Scientist: The target is the RCK N-terminal domain-containing protein from Phycisphaerales.

Target sequence: MQDSESTDGTLDGSMPPLARGLVIVAGYGPVGRVVCDMLEAARFEVTVIDINQRTTEKQHPHKRQFVLGDVRDPTVLIEAGIRKATALILGIPNEDQAVIACRVARELSPNIYIAARTNFVSKGLLATQAGADHVVIEEVITAQAMKEAVMKHLVDINEAD

Starting minibinder: DSPYEKYLKKIKKQMEPFLKETFKKLREAKKKLKEAEENEEESEEEVKVAKRKIESAKDNIRMVWPVLGGDEDELEKLFKIQ

Modelled complex:
Amino acid sequence: MQDSESTDGTLDGSMPPLARGLVIVAGYGPVGRVVCDMLEAARFEVTVIDINQRTTEKQHPHKRQFVLGDVRDPTVLIEAGIRKATALILGIPNEDQAVIACRVARELSPNIYIAARTNFVSKGLLATQAGADHVVIEEVITAQAMKEAVMKHLVDINEAD
Amino acid sequence: DSPYEKYLKKIKKQMEPFLKETFKKLREAKKKLKEAEENEEESEEEVKVAKRKIESAKDNIRMVWPVLGGDEDELEKLFKIQ
Repeated sequence: MQDSESTDGTLDGSMPPLARGLVIVAGYGPVGRVVCDMLEAARFEVTVIDINQRTTEKQHPHKRQFVLGDVRDPTVLIEAGIRKATALILGIPNEDQAVIACRVARELSPNIYIAARTNFVSKGLLATQAGADHVVIEEVITAQAMKEAVMKHLVDINEAD
Repeated sequence: DSPYEKYLKKIKKQMEPFLKETFKKLREAKKKLKEAEENEEESEEEVKVAKRKIESAKDNIRMVWPVLGGDEDELEKLFKIQ
């Protein structure tokens, strides 16, 4: 279970800065890639869960680790390190699967920070009930972004009058 | 009612249970924080977790509050009561 790894000299004074903890990112599409880039820039250690074998095989030059599997599967979450992870970010596009993953992840790690994306408010409610701490609801965010962009443009035009 | 007005009514109807649930989570997190701060045997980690849950609940509420037509100053007052 525990790796009894001995130091091989790569841990001397040339080690990179200390990691701020492990974050698991599920789904390696456009959302997941952006989140991973941001987390690594913020010096988090990142493990990616993706069901697509081609995705996990093609990413080996990166610092981030990859686990092939379904994030709804507790053995996949354990393999990704959920018991020691600071956070789980569910970037998968299927909101029904995200709700299930929230429930499984919360049962495995009662205190982990869980962020989920959902398309609709109804599944955002279910994800929150299942244990998500933060939910990004796409229809709400899109409505807010459209409102802000339109109001900014209209106000600027009217005030120049 | 126009099609836009019917859509707005549907979205508001769905957002109210979400809002209710997130206020419930906020109250639960505040209760746990108070209990953790009053109990010297509780770990610093339990306080940190409770504080994080409070801020997450507030952010969920802030996400939907403006779509429901809520006033931001009124929301901040509600956070102090809840």

Colleague: All structures and binding outcomes here are model predictions, and experiments might show something different.

Scientist: The first round makes the replacement I11A in the binder's first helix. What happens?

Colleague: Predicted affinity holds about steady. I11 only grazes target E139, and alanine makes no lasting contact, so little seems to be lost. The starting design remains the parent sequence.

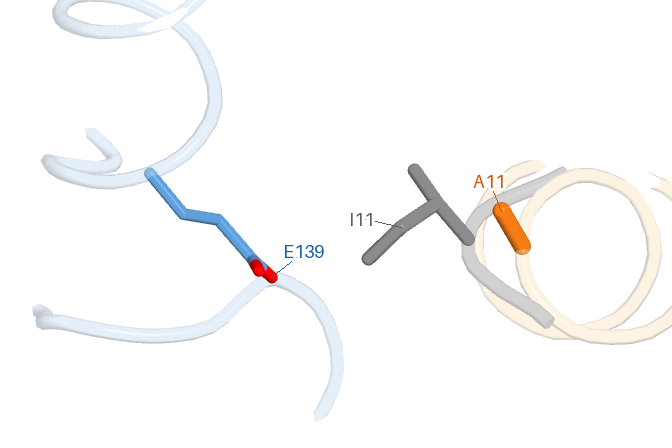
I11A near target E139, with the old side chain gray, the new one orange and target residues blue. In every panel, a dashed line is a polar contact in that particular model; the description keeps to bonds found in a majority of the models.

Scientist: What about E21H with R52I in the second helix?

Colleague: The pair scores about level with the parent and is not kept. Histidine retains glutamate's contacts with target L125 and Q129 and adds T128, while binder K25 loses T128. Isoleucine rests against target Y113, as arginine does.

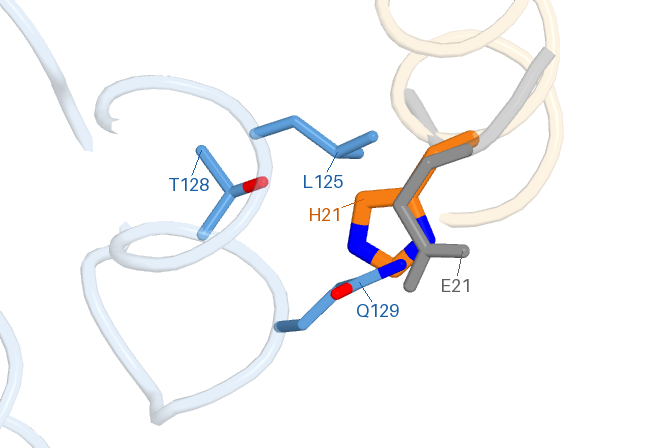
E21H with target L125, T128 and Q129.

Scientist: And K53Y with N60D?

Colleague: Predicted affinity falls, so the parent stays. Tyrosine trades lysine's salt bridge with target D133 for a hydrogen bond to the N111 backbone and contact with Y113. Binder N60 hydrogen-bonds to the target backbone at D133 and V135; aspartate keeps the V135 bond and adds one to H134, but loses D133. Either change could be responsible, as both give up a link to that acidic residue.

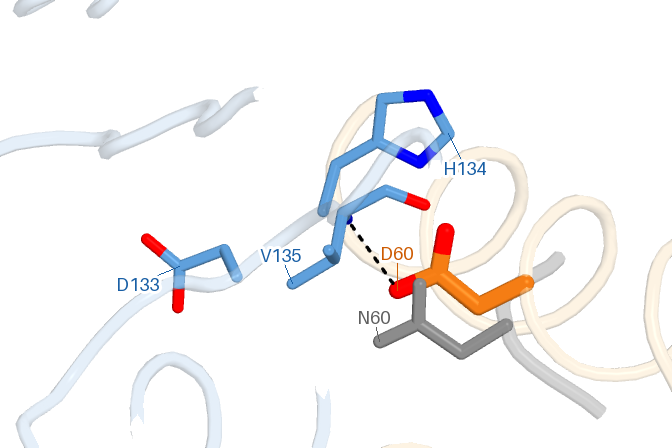
N60D with target D133, H134 and V135.

Scientist: How do Y7N and N60Y fare?

Colleague: They make a far poorer predicted binder and are dropped. The model cannot place the binder reliably, so the new contacts are unknown. Y7 only brushes target E139, which makes replacing N60's backbone-bonding amide with a bulky ring the likelier cause, though neither change is isolated.

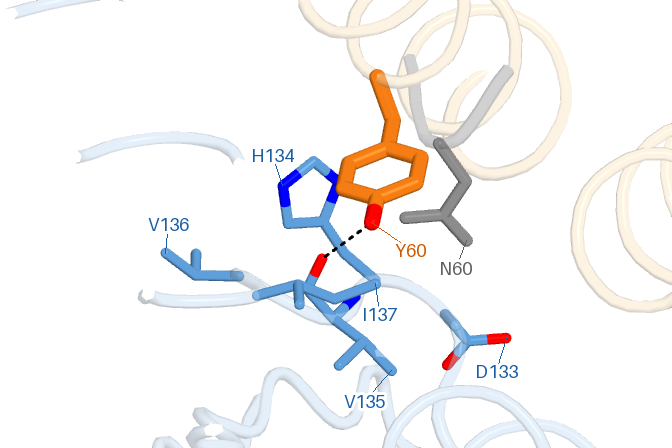
N60Y with target D133, H134, V135, V136 and I137.

Scientist: What does R52Q do alone?

Colleague: It leaves predicted binding about the same and is not adopted. Glutamine lies against target Y113 just as arginine and isoleucine do, suggesting this contact needs no positive charge.

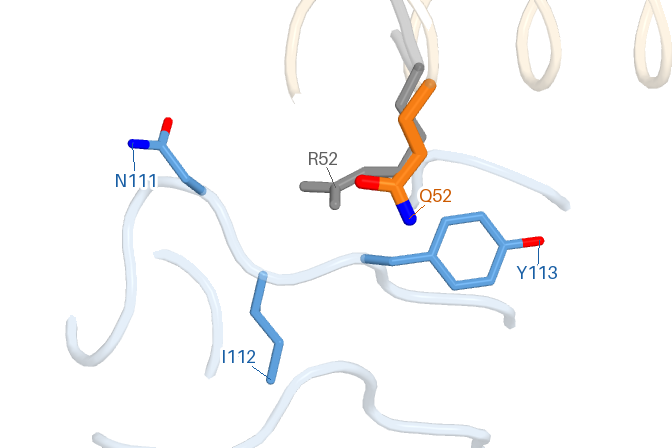
R52Q with target N111, I112 and Y113.

Scientist: Next come D59N and V67K.

Colleague: That design is less likely to bind, by the model, and is set aside. In the parent, D59 skims target H134 and V67 sits against Q144. The variant has no dependable pose, so contacts cannot explain the drop.

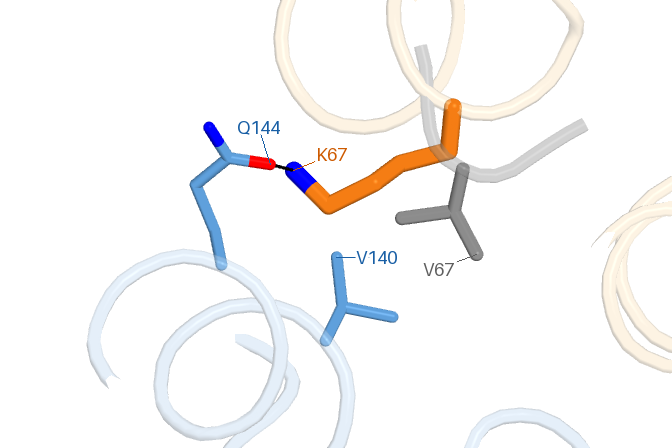
V67K with target V140 and Q144.

Scientist: What about P17M with S56A?

Colleague: Predicted affinity rises, and this becomes the parent sequence. Methionine settles against target L125, which proline hardly reaches, while alanine keeps serine's contact with D133. Binder K25 gains a hydrogen bond to the target's T128 backbone, and binder N60 gains one to H134. Better hydrophobic contact may help, and both new residues suit helices, but the credit cannot be divided.

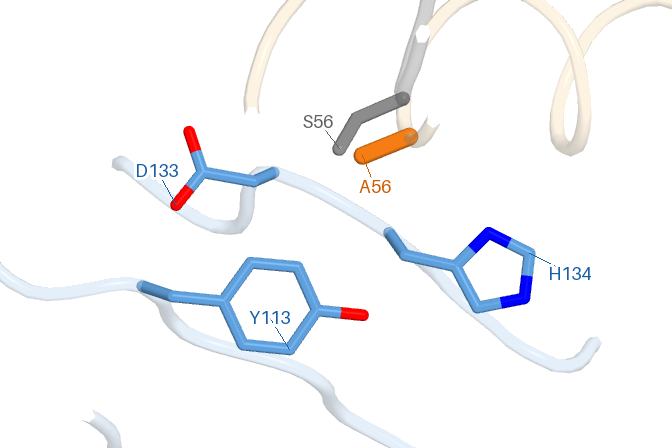
S56A with target Y113, D133 and H134.

Scientist: And A57Q on that parent?

Colleague: It is predicted to strengthen binding and is carried forward. Alanine scarcely touches target D133, whereas glutamine hydrogen-bonds to its backbone. The longer neutral side chain apparently bridges the gap without bringing a charge near the aspartate.

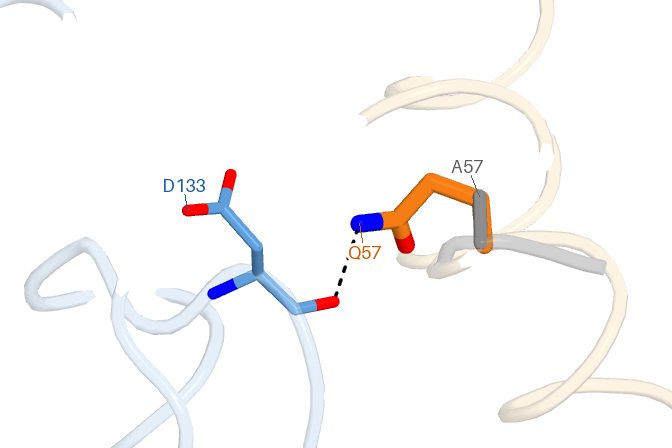
A57Q with target D133.

Scientist: What if that position then takes Q57E?

Colleague: The result is inferior by the score, so glutamine stays. Glutamate loses the backbone bond and only skirts target A132 and D133. Though similar in size, its carboxylate cannot donate a hydrogen bond and may be repelled by D133.

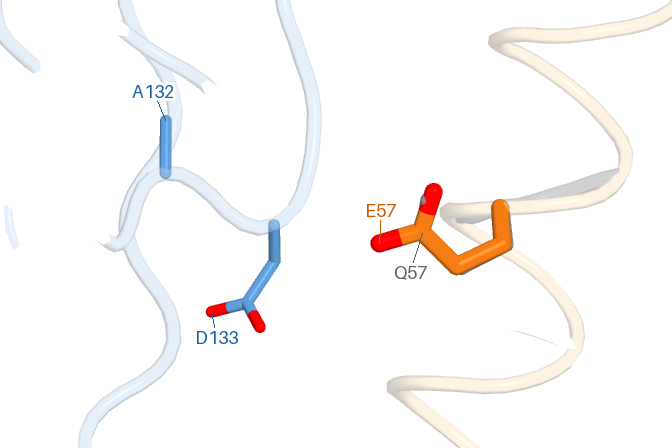
Q57E with target A132 and D133.

Scientist: Back in the first helix, how does K25A do?

Colleague: Predicted affinity falls sharply, and lysine is retained. K25 lies against target T128 and bonds to its backbone; alanine holds no contact. Binder Q14 also loses target S122, and binder E21 loses Q129. Lysine may help seat this helix, although its T128 contact vanishes without penalty in the E21H and R52I round, so that contact alone may not explain it.

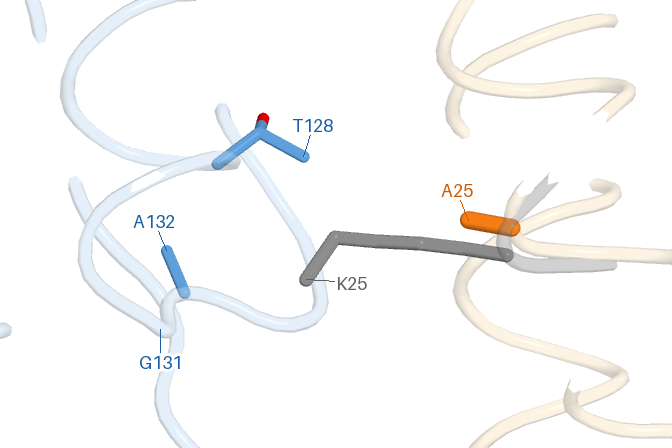
K25A with target T128, G131 and A132.

Scientist: What about R52Y with A56K?

Colleague: Together they are predicted to weaken binding greatly, and both are discarded. The parent's R52 meets target Y113 and its A56 meets D133, but the variant yields no trustworthy pose. Lysine may crowd a site that accepts serine and alanine, although the tyrosine could also be at fault.

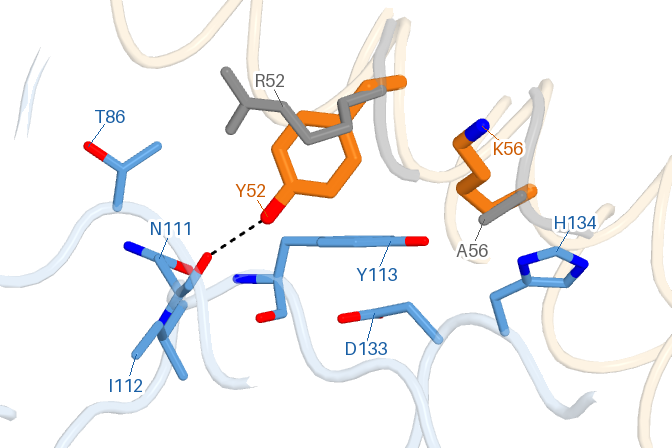
A56K and R52Y with target T86, N111, I112, Y113, D133 and H134.

Scientist: And F18H with R62L?

Colleague: This is a much poorer predicted binder, so the parent stands. Phenylalanine nestles against target G124, L125 and I137. Histidine keeps only L125 of these and hydrogen-bonds to T128. Position 62 just grazes target Q144 with either residue, so I suspect the polar ring is a poor match for the hydrophobic patch, though it is not tested alone.

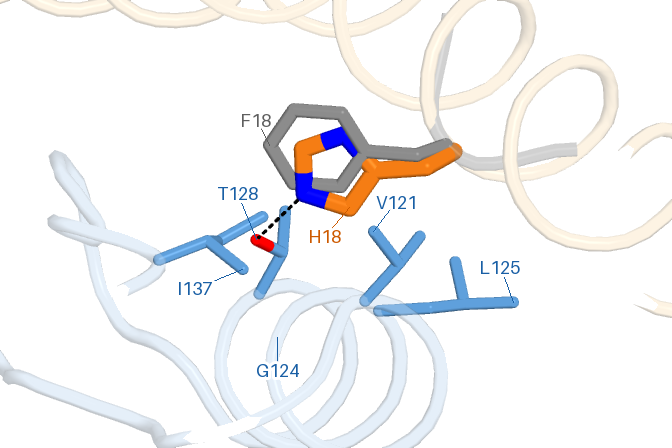
F18H with target V121, G124, L125, T128 and I137.

Scientist: What does the replacement M17V do?

Colleague: Predicted affinity falls, and methionine stays. Both residues contact target L125, so the contacts offer no clear explanation. Methionine's flexible length may fit better, and branched valine is less comfortable in a helix.

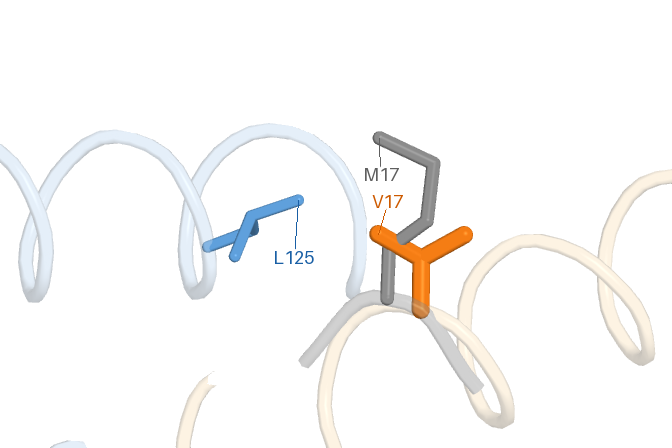
M17V with target L125.

Scientist: How about K53R with M63Q?

Colleague: The pair is superior by the score and becomes the parent sequence. Arginine keeps the salt bridge to target D133, presses against that residue and adds a hydrogen bond to the P110 backbone, though like lysine it sits near the positive R106. Glutamine gives up methionine's contact with target V136 and a backbone hydrogen bond involving Q144. It still touches I137, V140 and I141, and now bonds to the backbone of V135 and I137. Both changes plausibly help by pairing with the target's backbone, but their shares are unknown.

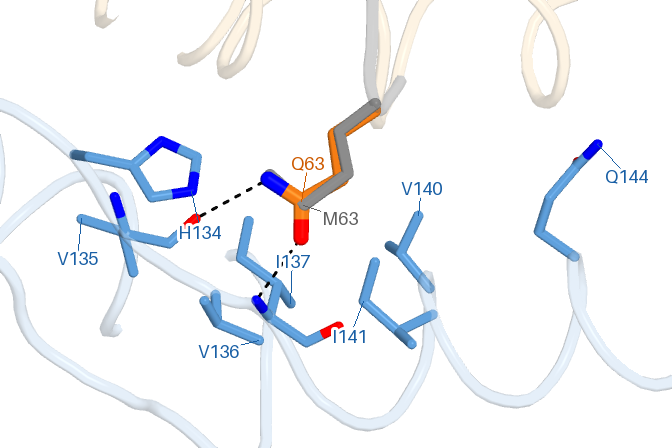
M63Q with target H134, V135, V136, I137, V140, I141 and Q144.

Scientist: And K48R, in the same helix?

Colleague: Predicted binding is essentially unchanged, and the replacement is not kept. Neither side chain holds a contact with the target, and the charge is the same.

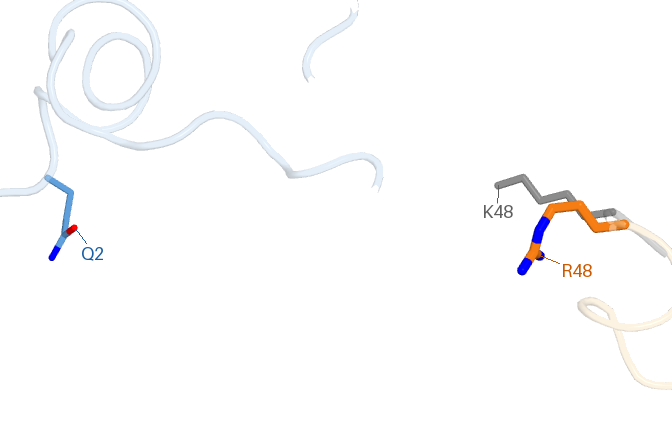
K48R with target Q2.

Scientist: What happens with K25V and Q57Y?

Colleague: The design is far less likely to bind, by the model, and is dropped. Valine loses lysine's contact with target T128 and only brushes Q129. Tyrosine gives up the bond to the D133 backbone and lies instead on L125, T128 and Q129, where the parent's first helix sits, suggesting a shifted binder. Single replacements at both positions lower predicted affinity, so both may contribute.

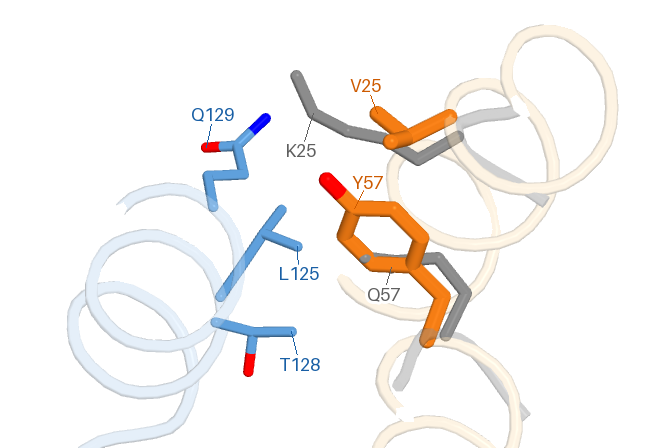
Q57Y and K25V with target L125, T128 and Q129, with the old binder laid onto the new pose.

Scientist: What about D73E, in the third helix?

Colleague: It makes no real difference to predicted affinity, and the parent stays. Neither acidic residue engages the target.

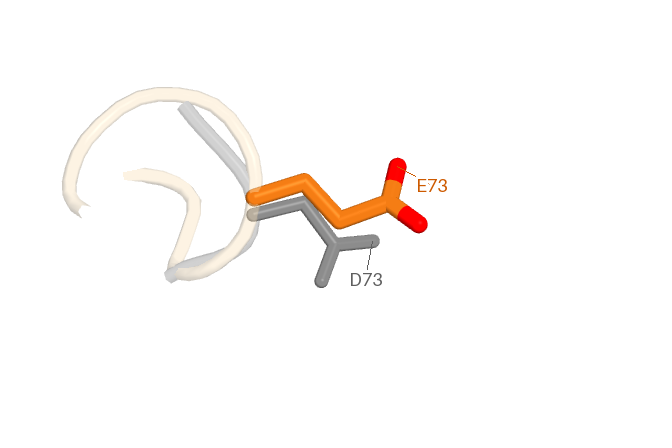
D73E, with no target residue close enough to be drawn.

Scientist: Which design comes out best overall?

Colleague: The one carrying P17M, K53R, S56A, A57Q and M63Q. It is a far better predicted binder than the start, with a confidently modelled interface.

Its sequence is: DSPYEKYLKKIKKQMEMFLKETFKKLREAKKKLKEAEENEEESEEEVKVAKRRIEAQKDNIRQVWPVLGGDEDELEKLFKIQ

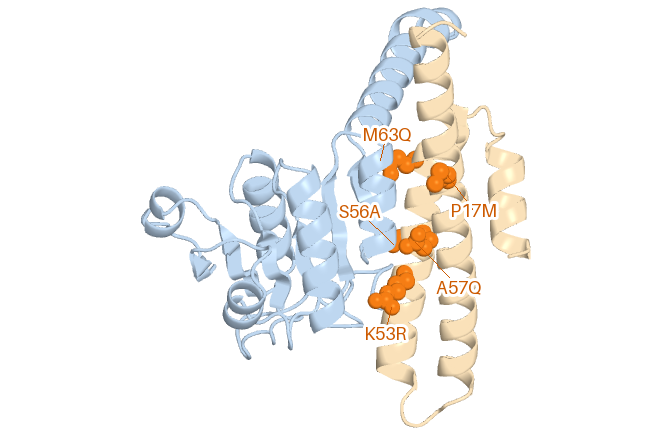
The whole final complex, with the target pale blue, the binder pale orange and side chains that differ from the start as orange spheres.

Scientist: So what does this target want from a binder?

Colleague: The predictions favor hydrophobic side chains on the first helix: M15 against target V121, M17 against L125, and F18 across G124, L125 and I137. They also favor keeping the binder's long K25 beside target T128.

On the second helix, they favor hydrogen bonds to the target's backbone. Neutral amides suit this, with binder Q57 reaching D133, N60 reaching D133 and V135, and Q63 reaching V135 and I137. They also favor a positive residue at binder position 53 to pair with target D133, and a small one at 56. Position 52 accepts arginine, isoleucine or glutamine, and the changes tried at 11, 48 and 73 matter little.

By the model, avoid alanine at 25, valine at 17 and glutamate at 57. Histidine at 18, lysine at 56, aspartate at 60 and tyrosine at 53, 57 or 60 also look unfavorable, though that evidence comes only from paired replacements.